# Side-chain replacements in a minibinder against a Tateyamaria cupredoxin-like protein

Target, an EfeO-type cupredoxin-like domain-containing protein from Tateyamaria: MQRMMQIGAVLATLTTATAVSAAEHEILILPDAYFPSILYIDDGDTVIFVNLTESDHNIVAKNGKWAVGPIGPNSTHSMVVEKGTQTTFYDADVVSEEDGTFLVEGKMSFGEAPLD

Starting design, a 75-residue minibinder: SLEREVREKLEEIAREPSKETKFEAAELVRELAKERGKDTKDIRRLVERIRELIERGEDPQYLLGALEFAFERVA

Folding the sequences together gives this model.
Amino acid sequence: MQRMMQIGAVLATLTTATAVSAAEHEILILPDAYFPSILYIDDGDTVIFVNLTESDHNIVAKNGKWAVGPIGPNSTHSMVVEKGTQTTFYDADVVSEEDGTFLVEGKMSFGEAPLD
Amino acid sequence: SLEREVREKLEEIAREPSKETKFEAAELVRELAKERGKDTKDIRRLVERIRELIERGEDPQYLLGALEFAFERVA
Repeated sequence: MQRMMQIGAVLATLTTATAVSAAEHEILILPDAYFPSILYIDDGDTVIFVNLTESDHNIVAKNGKWAVGPIGPNSTHSMVVEKGTQTTFYDADVVSEEDGTFLVEGKMSFGEAPLD
Repeated sequence: SLEREVREKLEEIAREPSKETKFEAAELVRELAKERGKDTKDIRRLVERIRELIERGEDPQYLLGALEFAFERVA
């Protein structure tokens, strides 16, 4: 019984069905930004939105096909992403008072992060 | 200066990461935030989350990025 489960081992904790295909990623929500601003993912990964602010935040996809929230202060919400999922998203709670445009944008990208 | 100390610590982490150097960087960022009058609740929560991720042994490149992100917000 090896501790290899710690490597992809989160799989033993939650889901053992797809040990070779799923990773978990965090996106941190701040009042005026996401970290990372671009998250690199694979088909079937889980994205965890972590609200580090004092207020609820709602996240909406650019194409309107998905939404997450409200995510309360110091709370999280996750979604599974697949090829074809809209990868550009906005903070629905941070909009320009002048024209209603979204001021905070995040992106996901299927592929490897640039090296260096 | 604290800013230089943070920058030097981040470069050290980029070359040879360790939990200890990451925790030191997080503390220095927090000290810089206090010096610059930017120790907001949001910054405190960000640094605390980074410390939790360090403790869990999160990917070194992610943690370096998170520390750099926090530094940029307080520098």

In the starting model, binder helices 3 and 4 lay against strands and adjoining loops of the target. The site combined a nonpolar surface (target Leu30, Pro31, Phe35, Val50 and Leu52) with acidic side chains (target Glu26, Asp32 and Glu54). All structures and binding outcomes described here were predicted computationally, and none was measured.

Every replacement was made in the binder, and each candidate was compared with its parent sequence, the best design up to that point.

## Candidate 1

Alanine 66 to lysine and arginine 73 to glutamine were examined together. Ala66 had rested on target Phe35, and Arg73 had formed a salt bridge with target Asp32. Predicted binding was greatly diminished, and the starting design was retained. No reliable pose emerged. A long, charged side chain beside the aromatic ring and the loss of the salt bridge were both plausible causes.

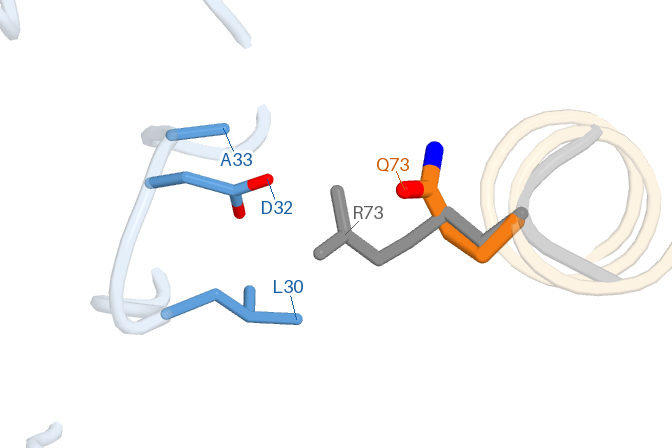
Arginine 73 to glutamine, overlaid on the parent pose, with the old side chain gray, the new one orange, and target Leu30, Asp32 and Ala33 blue. Here and below, any dashes link polar atoms that lie close in one sampled model; the discussion ignores those that don't recur across predictions.

## Candidate 2

Arginine 56 to tyrosine was combined with alanine 66 to tyrosine. Arg56 had paired with target Glu26, while Ala66 had touched target Phe35. These replacements were predicted to disfavor binding strongly and were discarded. The binder could not be placed with confidence. Both substitutes tried for Ala66 were much larger, which suggested limited room there, although neither was tested alone.

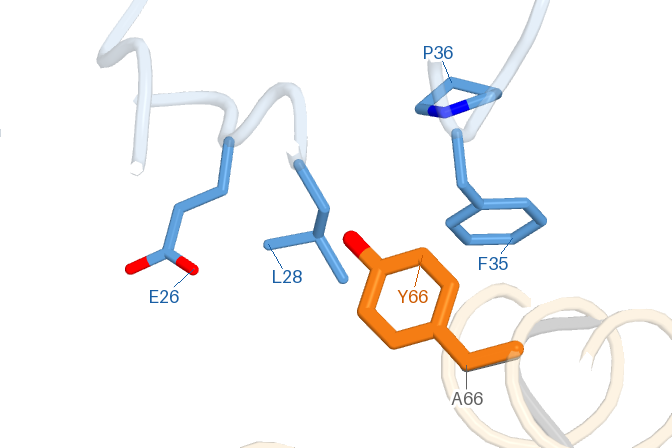
Alanine 66 to tyrosine, overlaid on the parent pose, with target Glu26, Leu28, Phe35 and Pro36.

## Candidate 3

Lysine 41 to valine altered a helix 3 residue that had lain against target Glu54. The predicted outcome was a more stable complex, and this candidate became the parent sequence. Val41 kept the same contact, so no new partner explained the gain. A compact side chain may have provided that packing with less loss of flexibility than lysine.

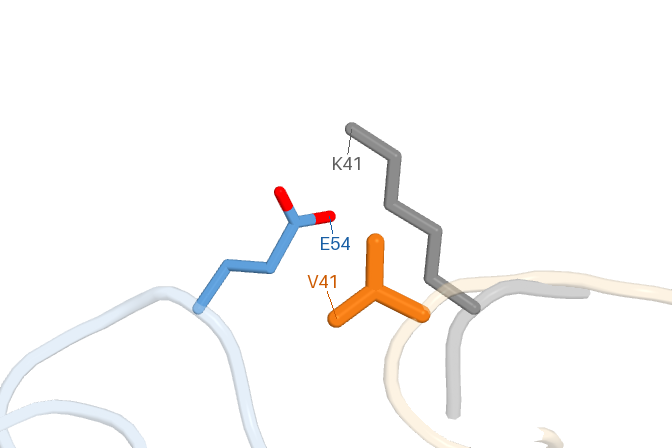
Lysine 41 to valine, with target Glu54.

## Candidate 4

Aspartate 42 to lysine was paired with arginine 45 to leucine. Asp42 had touched target Pro31; Arg45 had contacted target Leu52 and Asn74 and hydrogen-bonded to the backbone of target Thr53. Modeling suggested much looser binding than for the parent sequence, which was kept. No dependable pose was obtained. Leucine's side chain cannot donate that hydrogen bond, a likely cost, but the charge reversal at position 42 may also have contributed.

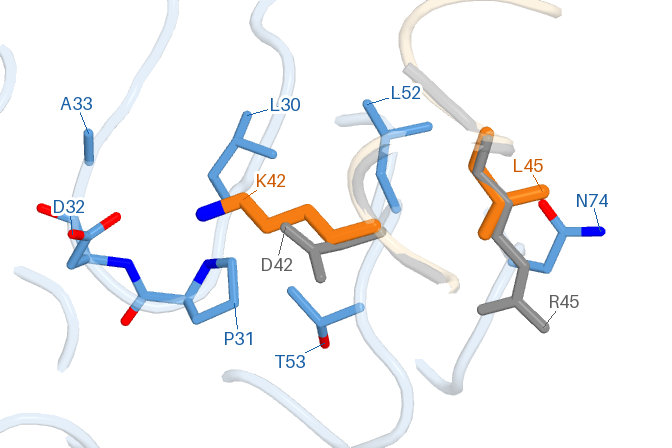
Arginine 45 to leucine and aspartate 42 to lysine, overlaid on the parent pose, with target residues including Pro31, Leu52, Thr53 and Asn74.

## Candidate 5

Leucine 53 to alanine shortened a helix 3 residue that had only grazed target Glu26. The replacement lost by a wide margin in predicted binding and was dropped. The binder's placement became uncertain. So marginal a contact did not explain the result; Leu53 may instead have supported the helices or the neighboring binder residues Arg49 and Arg56.

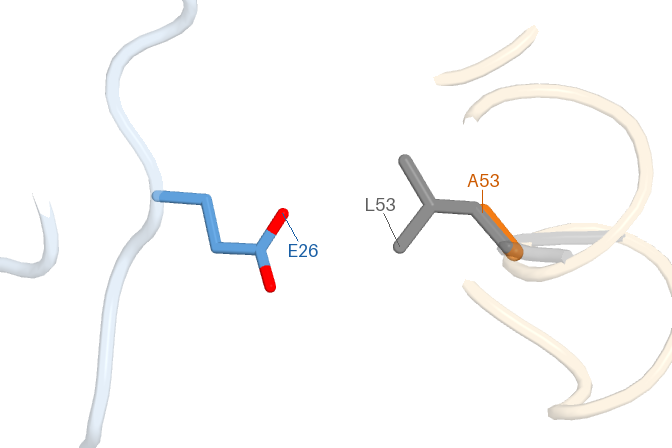
Leucine 53 to alanine, overlaid on the parent pose, with target Glu26.

## Candidate 6

Arginine 73 to methionine was examined in helix 4, where Arg73 had contacted target Leu30 and formed a salt bridge with target Asp32. Computed binding was sharply diminished, and arginine was retained. Met73 still touched Leu30 but had no charge to offer Asp32. The ion pair therefore appeared to be the main contribution of this position.

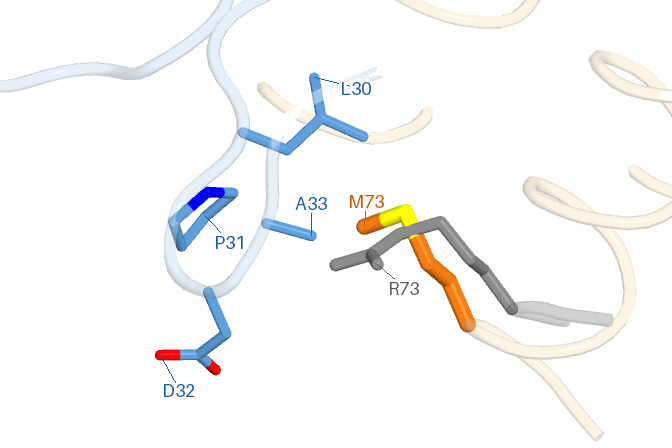
Arginine 73 to methionine, with target Leu30, Pro31, Asp32 and Ala33.

## Candidate 7

Arginine 45 to tyrosine changed the residue that had lain against target Leu52 and Asn74 and bonded to the target Thr53 backbone. The replacement strongly disfavored predicted binding and was not kept. No well-defined pose resulted. A rigid ring probably could not reproduce the way arginine's flexible chain packed while delivering a hydrogen bond.

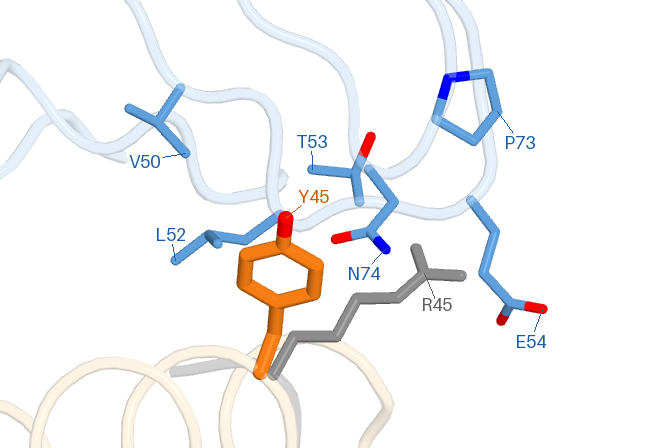
Arginine 45 to tyrosine, overlaid on the parent pose, with target residues including Leu52, Thr53, Glu54 and Asn74.

## Candidate 8

Aspartate 42 to glutamate lengthened a side chain that had touched target Pro31. The modeled complex was stabilized, and Glu42 joined Val41 in the parent sequence. Glu42 reached target Thr53 as well as Pro31, although it also approached the negative charge of target Glu54. The packing afforded by an extra methylene group apparently outweighed that repulsion.

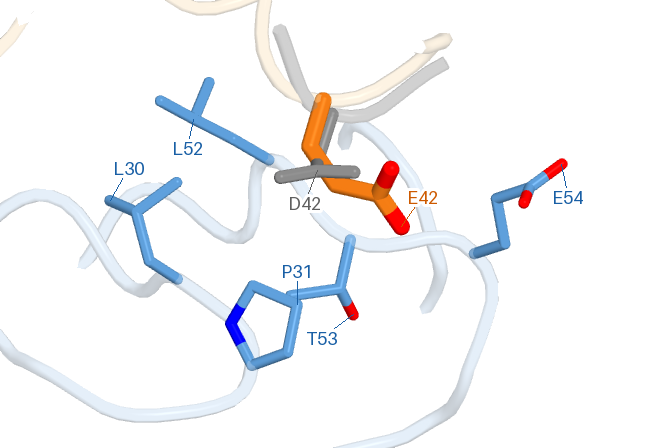
Aspartate 42 to glutamate, with target Leu30, Pro31, Leu52, Thr53 and Glu54.

## Candidate 9

Valine 41 to proline changed the residue resting on target Glu54. The modeled complex suggested looser binding, so valine stayed. Pro41 scarcely reached Glu54. Binder Arg45 gained a salt bridge to Glu54 but lost its hydrogen bond to target Thr53, and binder Glu42 also lost contact with Thr53. Proline's constrained backbone may have repositioned this part of helix 3.

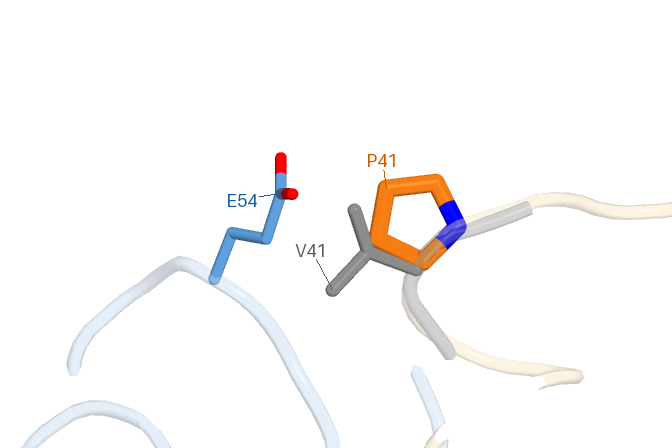
Valine 41 to proline, with target Glu54.

## Candidate 10

Glutamate 42 to phenylalanine replaced the acid that had touched target Pro31 and Thr53 near target Glu54. It was a heavy loser in predicted binding and was set aside. The model gave no trustworthy pose. Although the charge repulsion was removed, the aromatic ring was probably too bulky for the space between these target loops.

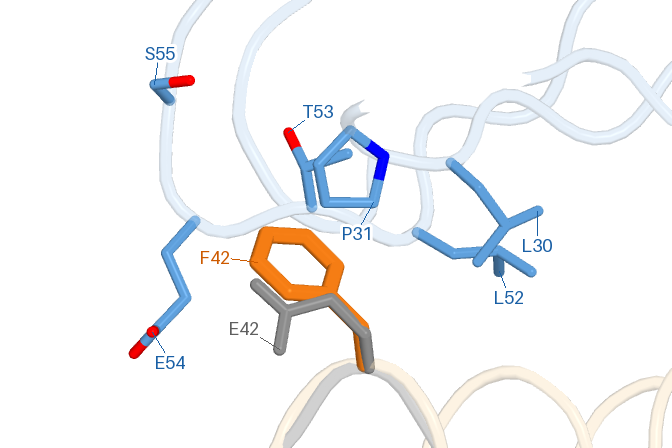
Glutamate 42 to phenylalanine, overlaid on the parent pose, with target residues including Pro31, Leu52, Thr53 and Glu54.

## Candidate 11

Valine 41 to lysine, a return to the starting residue, was examined at the contact with target Glu54. Predicted binding was diminished, and Val41 was retained. Lys41 touched Glu54 and formed a salt bridge with it, but binder Glu42 lost its contact with target Thr53. As in candidate 9, a new ion pair with Glu54 seemed a poor exchange for a close fit at Thr53.

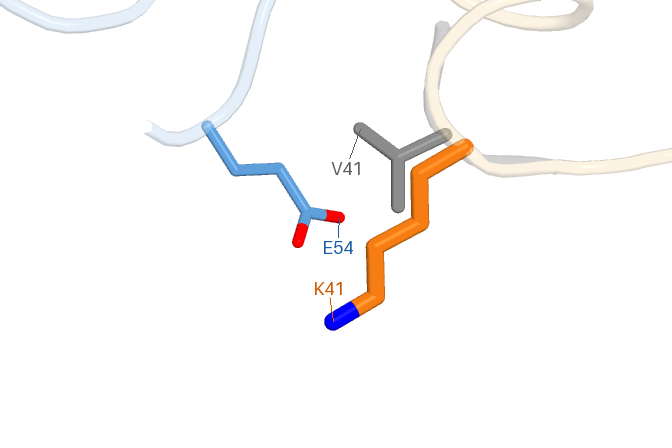
Valine 41 to lysine, with target Glu54.

## Candidate 12

Phenylalanine 69 to leucine accompanied arginine 73 to phenylalanine. Phe69 had packed against target Leu30, Ala33 and Phe35, and Arg73 had engaged target Leu30 and Asp32. The pair strongly disfavored computed binding and was rejected. No binding arrangement was predicted with confidence. Given candidate 6, losing the Asp32 salt bridge might have sufficed, leaving the cost of the smaller Leu69 unresolved.

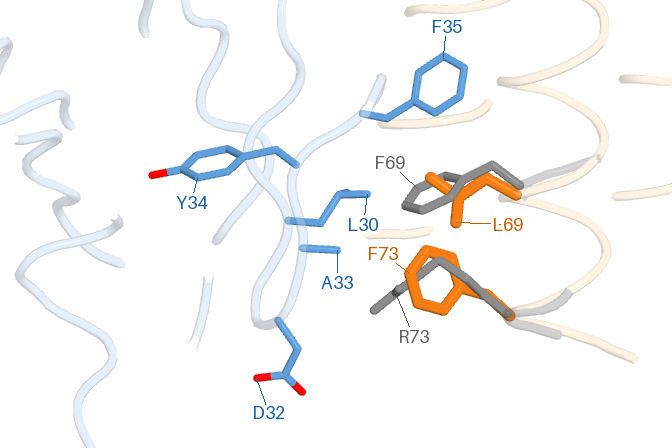
Phenylalanine 69 to leucine and arginine 73 to phenylalanine, with target Leu30, Asp32, Ala33, Tyr34 and Phe35.

## Candidate 13

Valine 41 to proline was combined with glutamate 42 to aspartate. Val41 had touched target Glu54, and Glu42 target Pro31 and Thr53. The predicted outcome was a less stable complex, and the parent sequence stood.

The pose shifted: Pro41 made no lasting contact, and Asp42 touched only Pro31. Binder Arg45 exchanged target Thr53 and Asn74 for packing and a salt bridge with Glu54, while binder Leu46 moved from target Leu52 to Leu30. Disengagement from Thr53 again seemed a likely cost.

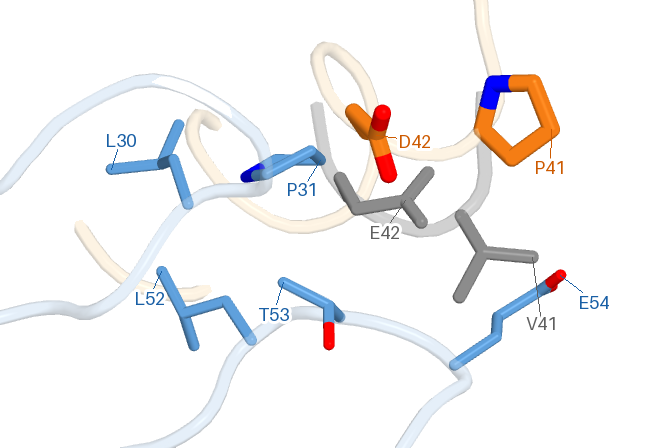
Glutamate 42 to aspartate and valine 41 to proline, with target Leu30, Pro31, Leu52, Thr53 and Glu54.

## Candidate 14

Glutamate 42 to threonine was paired with arginine 73 to methionine. Glu42 had contacted target Pro31 and Thr53, and Arg73 target Leu30 and Asp32. The modeled complex suggested far looser binding, and neither replacement was kept.

Thr42 touched target Pro31 and Leu52 and hydrogen-bonded to the Leu52 backbone, while Met73 retained only Leu30. Binder Arg49 lost contact with target Val50, and binder Tyr62 its hydrogen bond to target Glu26. Because Met73 alone had been very costly, the effect of threonine could not be judged.

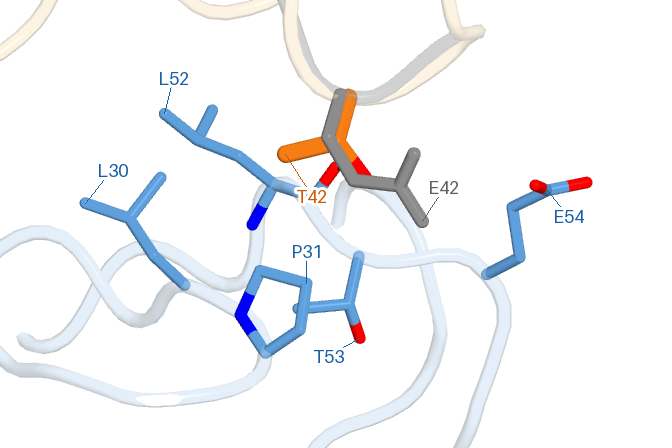
Glutamate 42 to threonine, with target Leu30, Pro31, Leu52, Thr53 and Glu54.

## Candidate 15

Tyrosine 62 to glutamine altered a helix 4 residue that had lain against target Phe35 and hydrogen-bonded to the target Glu26 backbone. It lost decisively in predicted binding and was discarded. Gln62 only brushed those residues, and binder Phe69 lost contact with target Ala33. Glutamine can form hydrogen bonds, but presumably lacked the reach and flat surface of tyrosine.

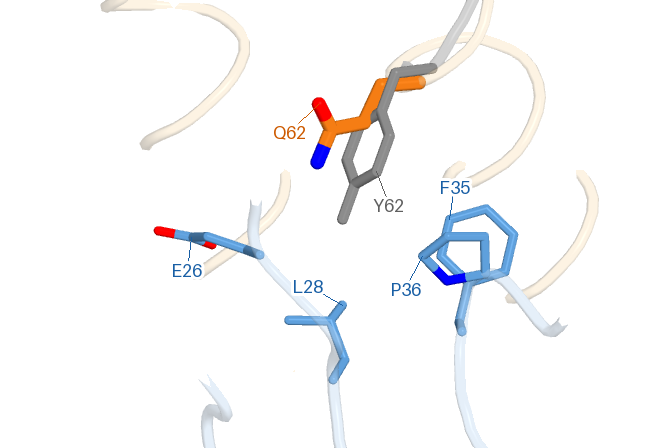
Tyrosine 62 to glutamine, with target Glu26, Leu28, Phe35 and Pro36.

## Candidate 16

Arginine 49 to methionine was examined in helix 3, where Arg49 had formed a salt bridge with target Glu26 and touched target Val50. Predicted binding was greatly diminished, and arginine stayed. Met49 contacted target Leu28 and Val50, but the salt bridge was gone and binder Glu58 now lay near Glu26. Nonpolar packing apparently could not offset the poorer charge balance.

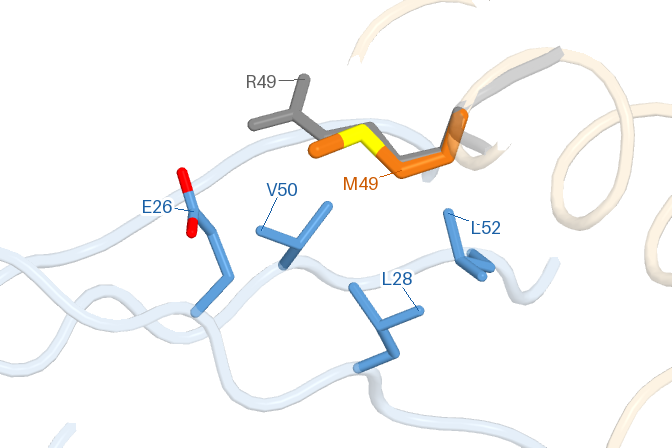
Arginine 49 to methionine, with target Glu26, Leu28, Val50 and Leu52.

## Candidate 17

Glutamate 42 to alanine accompanied arginine 56 to lysine. Glu42 had touched target Pro31 and Thr53, and Arg56 had paired with target Glu26. Together the replacements strongly disfavored modeled binding and were dropped.

Ala42 reached only Pro31, and Lys56 made no persistent contact. Binder Arg49 lost target Val50, and binder Tyr62 lost its bond to the Glu26 backbone. Positive charge without arginine's reach may have been insufficient at position 56, although the shorter residue 42 could share the blame.

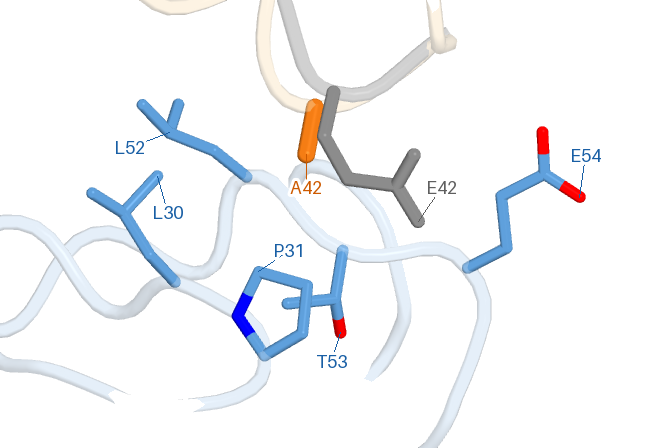
Glutamate 42 to alanine, with target Leu30, Pro31, Leu52, Thr53 and Glu54.

## Candidate 18

Glutamate 31 to arginine, in helix 2, was combined with glutamate 52 to glutamine, in helix 3. Neither glutamate had consistently touched the target. The computed outcome was a more stable complex, and both replacements entered the parent sequence. Arg31 and Gln52 likewise lacked lasting target contacts, so the interface did not explain the gain. A less negative binder may have suited the acidic site, but neither replacement could be credited separately.

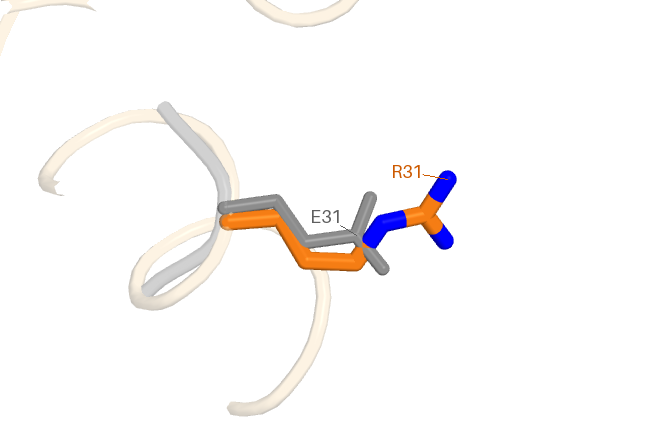
Glutamate 31 to arginine, with no target residue near enough to be drawn.

## Candidate 19

Glutamate 42 to aspartate shortened the side chain that had touched target Pro31 and Thr53 near target Glu54. The modeled complex suggested looser binding than for the parent sequence, and glutamate was retained. Asp42 contacted target Leu30 and Pro31 but not Thr53. This mirrored candidate 8 and supported the inference that length mattered here, since the charge was unchanged.

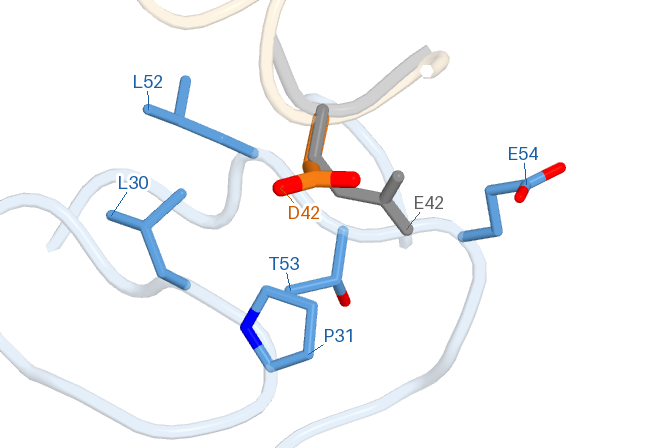
Glutamate 42 to aspartate, with target Leu30, Pro31, Leu52, Thr53 and Glu54.

## Final design and preferences of the target

The best design overall was candidate 18: SLEREVREKLEEIAREPSKETKFEAAELVRRLAKERGKDTVEIRRLVERIRQLIERGEDPQYLLGALEFAFERVA

It carried glutamate 31 to arginine, lysine 41 to valine, aspartate 42 to glutamate and glutamate 52 to glutamine. Its predicted binding was far better than that of the starting design, and its interface was modeled with confidence.

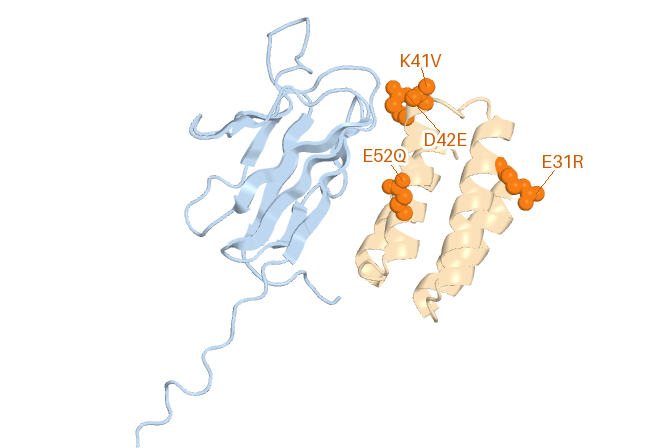
The final complex, with the target pale blue, the binder pale orange and the side chains that differ from the start as orange spheres.

The predictions favored a binder that met the target's acids with arginine: Arg49 and Arg56 at target Glu26, and Arg73 at target Asp32. Methionine at 49 or 73 kept nonpolar contact but was a poor substitute. Around target Phe35, the favored design presented Tyr62, with its ring and its hydrogen bond to the target backbone, beside a small Ala66 and an aromatic Phe69. The evidence for positions 56, 66 and 69 came only from paired replacements.

At the target loop around Thr53, the predictions favored a compact valine at binder position 41, glutamate's length at 42 and a hydrogen-bonding arginine at 45. They also favored keeping binder Leu53 and, more tentatively, reducing negative charge outside the interface. They argued against proline or lysine at 41, aromatic rings at 42 or 45, and salt bridges to target Glu54 gained at the expense of contact with target Thr53.